# Side-chain replacements in a minibinder against outer membrane lipoprotein Blc

The target was the outer membrane lipoprotein Blc from Rikenellaceae.

Target sequence: MMEQDTIQNFDLKRYLGKWYEIARLDNRFERGLYAVTAEYSMRRDGKVRVVNSGRRGAPDGPVSRAEGKAKPGAPDDPRKPGFLKVSFFWIFYSPYYILEIDPDYQYVLVGGKNRKYLWILSRKPTLPQDITRRLIDKARQSGFDTSGLLFTEQSERTVY

Starting binder sequence: ELTLFEKFKIAYLKYGKTFEDFKAALYRILKKFPEDYNPDTEVDPDELEKLSKKLRRYFKKNL

The two are predicted to dock like this:
Amino acid sequence: MMEQDTIQNFDLKRYLGKWYEIARLDNRFERGLYAVTAEYSMRRDGKVRVVNSGRRGAPDGPVSRAEGKAKPGAPDDPRKPGFLKVSFFWIFYSPYYILEIDPDYQYVLVGGKNRKYLWILSRKPTLPQDITRRLIDKARQSGFDTSGLLFTEQSERTVY
Amino acid sequence: ELTLFEKFKIAYLKYGKTFEDFKAALYRILKKFPEDYNPDTEVDPDELEKLSKKLRRYFKKNL
Repeated sequence: MMEQDTIQNFDLKRYLGKWYEIARLDNRFERGLYAVTAEYSMRRDGKVRVVNSGRRGAPDGPVSRAEGKAKPGAPDDPRKPGFLKVSFFWIFYSPYYILEIDPDYQYVLVGGKNRKYLWILSRKPTLPQDITRRLIDKARQSGFDTSGLLFTEQSERTVY
Repeated sequence: ELTLFEKFKIAYLKYGKTFEDFKAALYRILKKFPEDYNPDTEVDPDELEKLSKKLRRYFKKNL
């Protein structure tokens, strides 16, 4: 199961802040979006606030923004800290699997439900090709079909 | 496999007073956010238990 493929040493506080989407398996919620970012912060109730932003139709298009929340996927299992679950609507959650992160928390590979969701995120709007290739290889080793991976157009000047 | 509605019904009947109370609460909640519902998501058991407790408390006060 993908829960067992998640990283075993994960520090949520270091994960907070802004992440640029470098690549994704396309999905209906991000279709047509450019300059996609995710921002994570702590809520008063102890869950993680999730703010996903993007631009519709072009890198300078109208803003698209969605706010959700995240919590541990297996809070009673200390060996799965890289398994989270995220909700953008009420009591409905989806798994969020942190499959690989570098020691400095600069880039991350994230998987989702049934291997139909996959993201490469970076603290910068670009990522060196050798690192990107390594993350794609890791995704394939975890059973993802990366043939449809879409590389997201980014800009350092985009602010949400 | 159970549909989202069946999952709600089962949980509410376990913790709620009547099936009609569950149906009314479900319609009230879903009516507000139909576009935000993602069928690829699943009801979280802990959140459902909390919701069932809230619905039971609500219906006790209003019945």

All structures and binding effects described here were predicted by computer, and none was measured at the bench.

## Phe8Glu and Tyr37Phe

The first candidate combined Phe8Glu in binder helix 1 with Tyr37Phe in helix 2, and was predicted to bind much worse than the starting design. Originally, Phe8 had rested against target Trp90, and Tyr37 against target Phe92. The candidate could not be placed reliably on the target, so its contacts were unknown. Putting a carboxylate beside a tryptophan seemed more disruptive than removing a tyrosine hydroxyl, but the replacements were not tested separately. The starting design remained the parent.

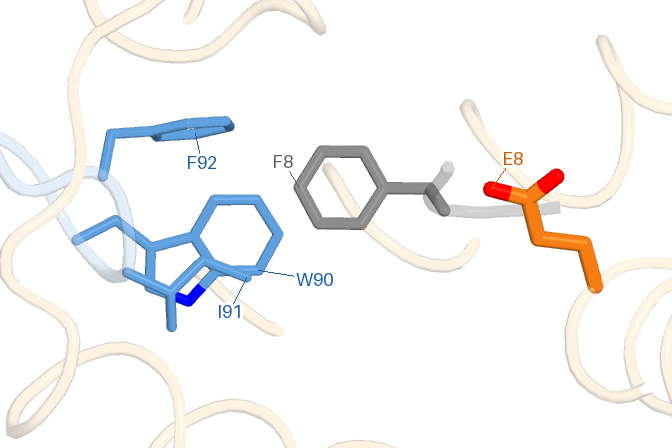
Phe8Glu near target Trp90, Ile91 and Phe92, with the candidate laid onto the parent's pose, the old side chain in gray, the new one in orange and target residues in blue. In every panel, a dashed line is a polar contact in that particular model; the discussion ignores those that don't recur across predictions.

## Asp36Ala

Asp36Ala, in binder helix 2, gave a much better predicted binder. Asp36 had lain against target Phe89, whereas the alanine only grazed target Phe92. Other contacts shifted too: binder Leu30 moved from target Phe89 to Trp90, and binder Asp40 exchanged a backbone hydrogen bond to target Lys113 for one to Ser94. Since alanine made so little contact, the gain may have come from removing a carboxylate from an aromatic surface and letting the binder settle differently. This candidate became the parent.

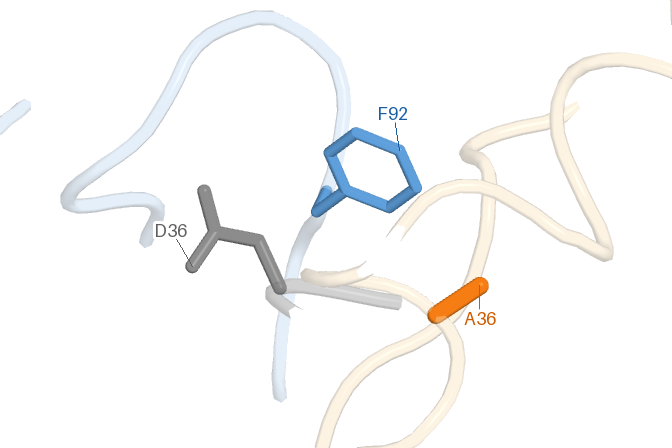
Asp36Ala beside target Phe92, with the old binder laid onto the new pose.

## Phe33Arg

With Phe33Arg in helix 2, the binder was predicted to bind worse. The parent's Phe33 touched target Phe89 and Phe92, and arginine kept only the contact with Phe92. A flexible, charged side chain was probably a poorer partner for these rings than another aromatic ring. Binder Pro39 gained contact with target Arg28, apparently without making up the loss, and Phe33 was retained.

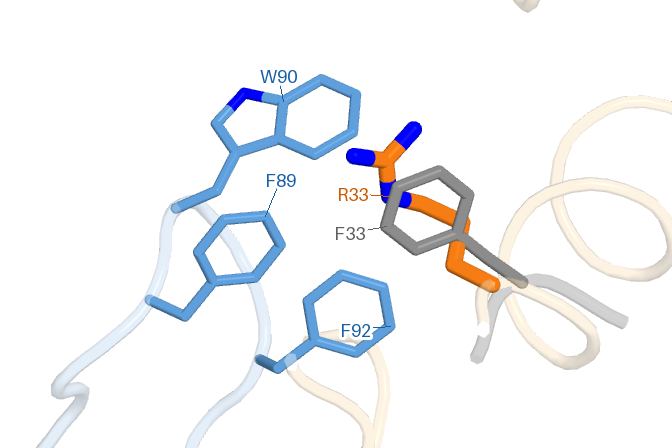
Phe33Arg with target Phe89, Trp90 and Phe92.

## Asp44Trp

Asp44Trp, in the binder loop between helices 2 and 3, was expected to hurt binding severely. Asp44 had formed salt bridges with target Lys71 and Lys85, shared a main-chain hydrogen bond with target Ile91 and leaned on target Tyr93. No dependable binding arrangement emerged with tryptophan. Its large, neutral ring could not supply the charge pairing and may also have fitted poorly where the short acid had been. The parent was unchanged.

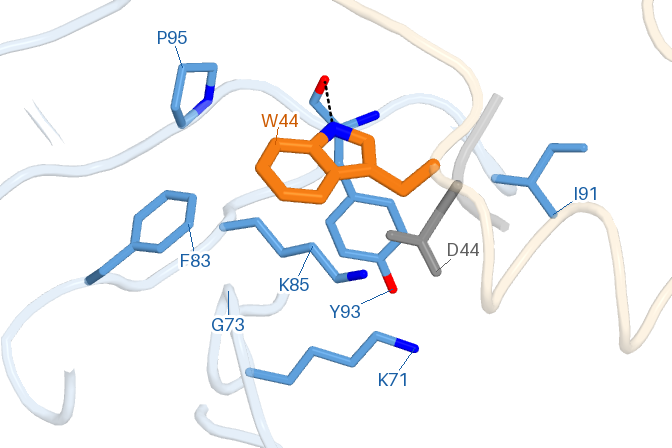
Asp44Trp among target residues including Lys71, Lys85, Ile91 and Tyr93.

## Glu47Ile

The candidate carrying Glu47Ile in helix 3 was expected to be a far weaker binder. In the parent, Glu47 formed salt bridges with target Lys47 and Lys71 while lying against target Ile91 and Tyr93. The candidate's position on the target was too uncertain for contacts to be assigned. Isoleucine could in principle suit the nonpolar neighbours, so the missing negative charge was the likelier problem. Glu47 stayed.

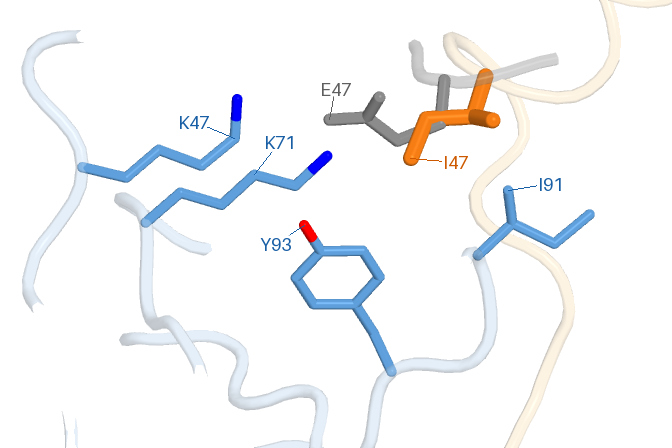
Binder replacement Glu47Ile with target Lys47, Lys71, Ile91 and Tyr93.

## Glu42Tyr and Asp44Leu

Together, the loop replacements Glu42Tyr and Asp44Leu made a much poorer predicted binder. The parent's Glu42 and Asp44 had paired backbone to backbone with target Tyr93 and Ile91, respectively, and Asp44 had also engaged target Lys71 and Lys85. The candidate yielded no trustworthy complex. Losing Asp44 could have been enough, as Asp44Trp suggested, which left the effect of Glu42Tyr unresolved. Neither replacement was kept.

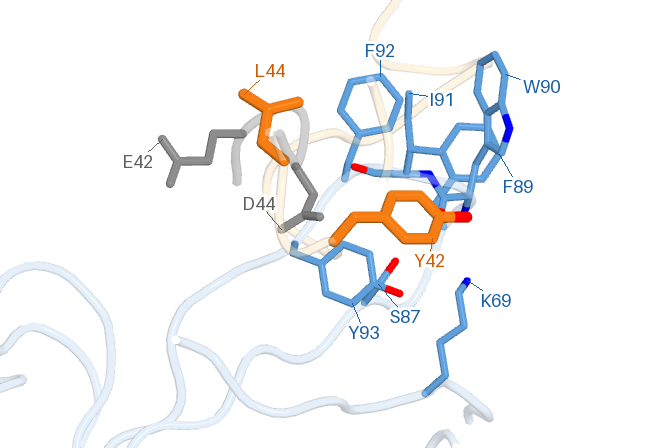
Glu42Tyr and Asp44Leu laid onto the parent's pose, near target residues including Trp90, Ile91, Phe92 and Tyr93.

## Ala36Lys and Asn38Phe

Ala36Lys in binder helix 2 and Asn38Phe in the following loop were jointly expected to help binding. Position 36 stayed peripheral, trading a faint contact with target Phe92 for one with Arg28. Asn38 had only brushed target Arg28 and Phe29, while Phe38 settled against target Phe89. Binder Pro39 also gained packing against target Arg28 and Phe29. The new contact between aromatic rings was a plausible source of the improvement, although neither replacement could be credited alone. Both passed into the new parent.

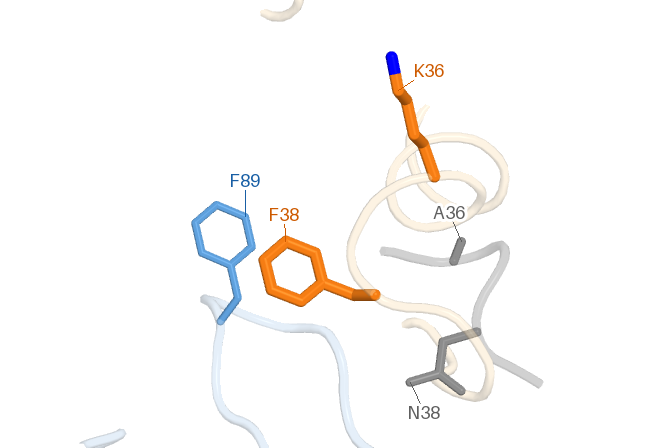
Asn38Phe and Ala36Lys with target Phe89, the old binder overlaid on the new pose.

## Lys36Glu and Asp44Met

A candidate with Lys36Glu in helix 2 and Asp44Met in the loop was predicted to bind far worse. Lys36 had lightly touched target Arg28, and Glu36 found no consistent partner. Met44 lay against target Lys71, Lys85 and Tyr93, but lacked the salt bridges and the main-chain bond to Ile91. Binder Asp46 picked up a salt bridge to target Lys71, and binder Glu47 gained a hydrogen bond and packing with target Tyr93. These apparently did not substitute for Asp44, though Glu36 may have added to the cost. The pair was dropped.

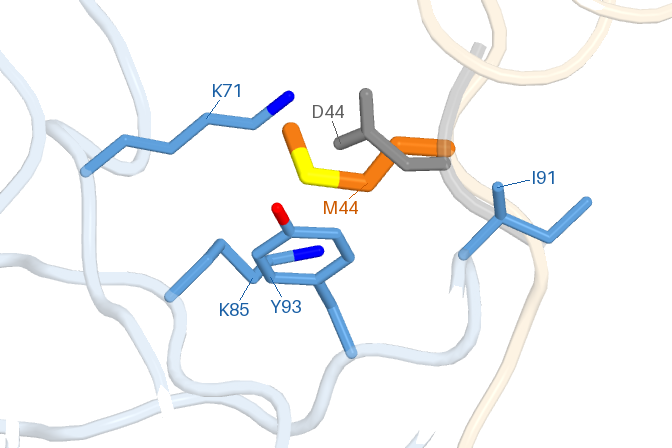
Asp44Met with target Lys71, Lys85, Ile91 and Tyr93.

## Leu30His

Leu30His, in helix 2, produced a much poorer predicted binder. Histidine touched target Trp90, Ile91 and Phe92 just as leucine had, and binder Glu47 gained contact with target Tyr93, so the contacts alone did not explain the result. One possibility was the cost of taking a polar imidazole out of water and pressing it onto a hydrophobic patch. The parent kept Leu30.

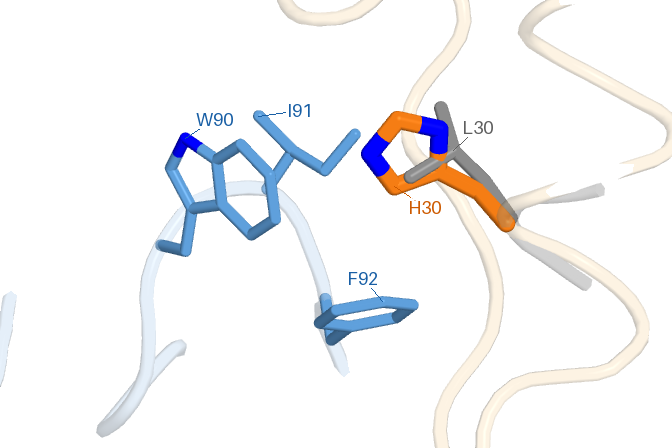
Leu30His beside target Trp90, Ile91 and Phe92.

## Asp44Ile

On its own, the binder loop replacement Asp44Ile was expected to hurt binding greatly. Isoleucine rested against target Lys85 and Tyr93, without aspartate's salt bridges or its backbone bond to Ile91. Binder Glu42 also lost a salt bridge to target Lys113. As in the methionine candidate, binder Asp46 paired with target Lys71, and binder Glu47 hydrogen-bonded to and packed against target Tyr93. The result suggested that nonpolar contact could not stand in for the polar network around Asp44, which was retained.

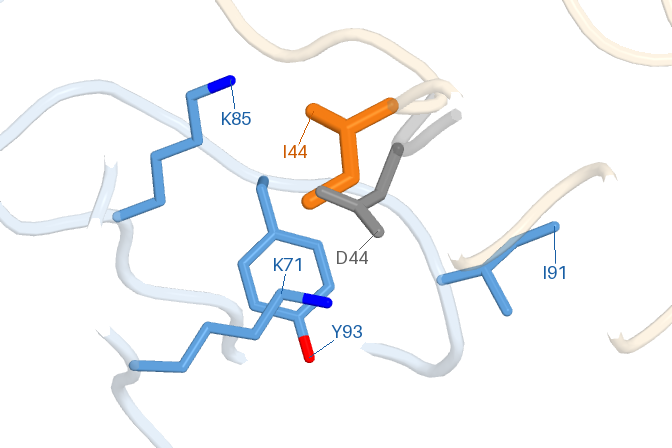
Asp44Ile near target Lys71, Lys85, Ile91 and Tyr93.

## Tyr37Leu and Thr41Val

With Tyr37Leu in helix 2 and Thr41Val in the loop, the candidate was predicted to bind about as well as the parent. Tyr37 by now only skimmed target Phe29, and leucine made similarly marginal contact with Arg28 and Phe29. Valine, close to threonine in shape, preserved the packing of position 41 against target Phe92 and Tyr93. Shape therefore seemed to matter more there than the hydroxyl group. Neither replacement was carried forward.

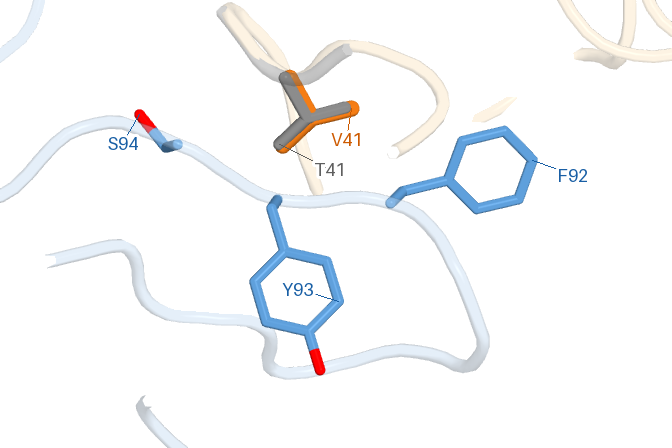
Thr41Val with target Phe92, Tyr93 and Ser94.

## Lys36Gln and Asp44Tyr

Pairing Lys36Gln in helix 2 with Asp44Tyr in the loop gave a candidate expected to be a weaker binder. Gln36 made a backbone hydrogen bond to target Arg28, which lysine had scarcely reached. Tyr44 lay against target Lys85 and Tyr93 but gave up the salt bridges and the main-chain bond to Ile91.

Elsewhere, binder Asp46 formed a salt bridge with target Lys71, while binder Glu42 and Glu47 gained packing against target Lys113 and Tyr93, respectively. The setback was smaller than with Asp44Ile, a difference that could have come from either replacement. The parent stood.

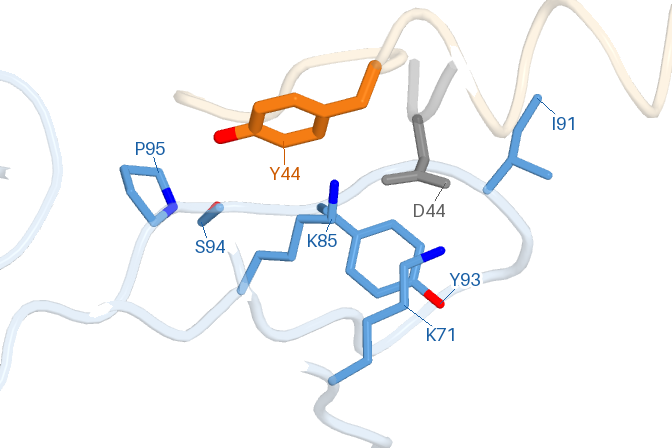
Asp44Tyr among target residues including Lys71, Lys85, Ile91 and Tyr93.

## Asp44Glu and Asp46Pro

The binder was predicted to bind worse with Asp44Glu in the loop and Asp46Pro in helix 3. Glu44 preserved the salt bridges to target Lys71 and Lys85 and the backbone bond to Ile91, while Pro46 lost aspartate's glancing contact with Lys71. Binder Glu47 also lost its salt bridge to target Lys71, and binder Leu30 its contact with target Ile91. The longer acid may have displaced its neighbours, or proline may have altered the start of the helix. Both replacements were set aside.

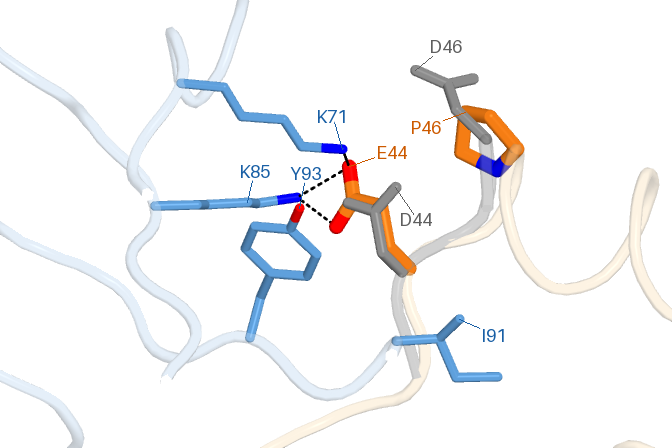
Asp44Glu and Asp46Pro with target Lys71, Lys85, Ile91 and Tyr93.

## Phe33Leu and Asp44Ala

Phe33Leu in helix 2, combined with Asp44Ala in the loop, made a poorer predicted binder. Like arginine earlier, Leu33 held on to target Phe92 but lost Phe89. Ala44 could form no salt bridges, yet kept the backbone bond to target Ile91 and the contact with Tyr93. Binder Asp46 took over pairing with target Lys71 and Lys85, and binder Glu47 gained contact with target Tyr93. The intact backbone bond and the substitute acid may have limited the damage, but the candidate did not replace the parent.

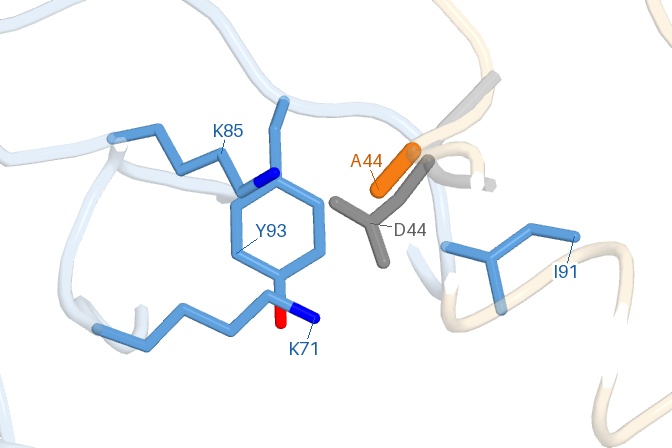
Asp44Ala beside target Lys71, Lys85, Ile91 and Tyr93.

## Pro34Ala

The Pro34Ala candidate, altered in helix 2, was expected to be a stronger binder. Alanine sat against target Phe92 as proline had. Around it, binder Phe38 gained contact with target Phe92, while binder Phe33 lost target Phe89 and binder Pro39 lost target Phe29. Alanine has the backbone NH that proline lacks and suits helices well, so it may have relaxed this segment and let Phe38 fit more closely. Pro34Ala was adopted into the parent.

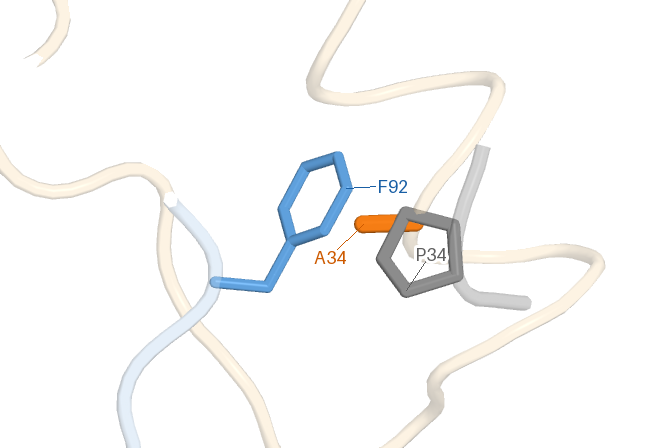
Pro34Ala next to target Phe92.

## Asp46Glu

Asp46Glu, in binder helix 3, was expected to leave binding essentially unchanged. Aspartate had hardly touched target Lys71, and the longer glutamate formed a salt bridge with it. That lysine already paired with binder Asp44 and Glu47, so another acid probably had little to add. The parent retained Asp46.

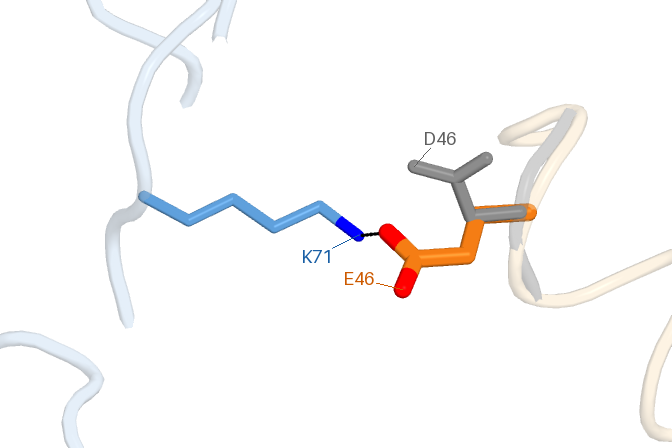
Asp46Glu next to target Lys71.

## Pro39Gln and Asp44Met

Carrying the loop replacements Pro39Gln and Asp44Met, this candidate was predicted to bind much worse. Pro39 had rested on target Arg28, which glutamine only grazed. Met44 again touched target Lys71, Lys85 and Tyr93 without the salt bridges or the backbone bond to Ile91.

Binder Asp46 again paired with target Lys71. Binder Glu47 gained a hydrogen bond and packing with target Tyr93 but lost its salt bridge to target Lys47, and binder Phe38 came away from target Phe92. The resemblance to the earlier methionine candidate pointed toward Asp44Met, without excluding a cost from Pro39Gln. Neither was kept.

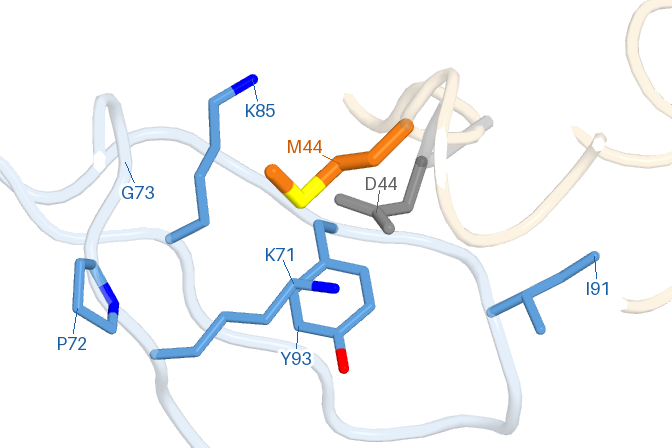
Asp44Met among target residues including Lys71, Lys85, Ile91 and Tyr93.

## The design with Pro34Ala, Asp36Lys and Asn38Phe

The best design of the series carried Pro34Ala, Asp36Lys (by way of alanine) and Asn38Phe. It was predicted to bind much better than the starting design, and its interface was modelled with confidence.

Final binder sequence: ELTLFEKFKIAYLKYGKTFEDFKAALYRILKKFAEKYFPDTEVDPDELEKLSKKLRRYFKKNL

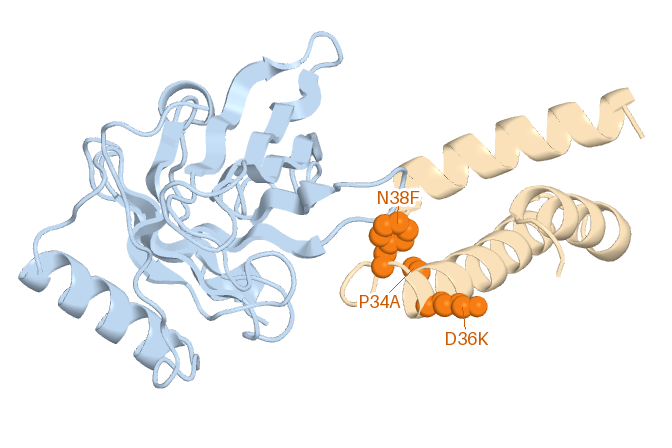
The whole final complex, with the target in pale blue, the binder in pale orange and the side chains that differ from the start as orange spheres.

## What the predictions favored against this target

The predictions favored hydrophobic cover for the target loop from Phe89 to Tyr93. Binder Phe8 and Leu51 met target Trp90, binder Leu30 spanned Trp90 to Phe92, and binder Phe33, Ala34, Phe38, Thr41 and Val43 gathered around Phe92, with Phe38 also reaching Phe89. Polar or charged replacements at binder positions 30 and 33 were disfavored, as was probably glutamate at 8. Alanine was preferred to proline at 34 and to aspartate at 36, where lysine also served alongside Phe38. Leucine at 37, valine at 41 and glutamate at 46 appeared tolerated.

Beside that patch, the predictions favored well-placed acids: binder Asp44 facing target Lys71 and Lys85, and binder Glu47 facing target Lys47 and Lys71. Binder Asp40 and Glu42 added salt bridges to target Lys116 and Lys113, respectively, and the backbone at binder positions 42 and 44 paired with target Tyr93 and Ile91. Every candidate lacking Asp44 was a poorer predicted binder than its parent. Above all, the predictions favored keeping that aspartate and Glu47, and avoiding hydrophobic side chains in their place.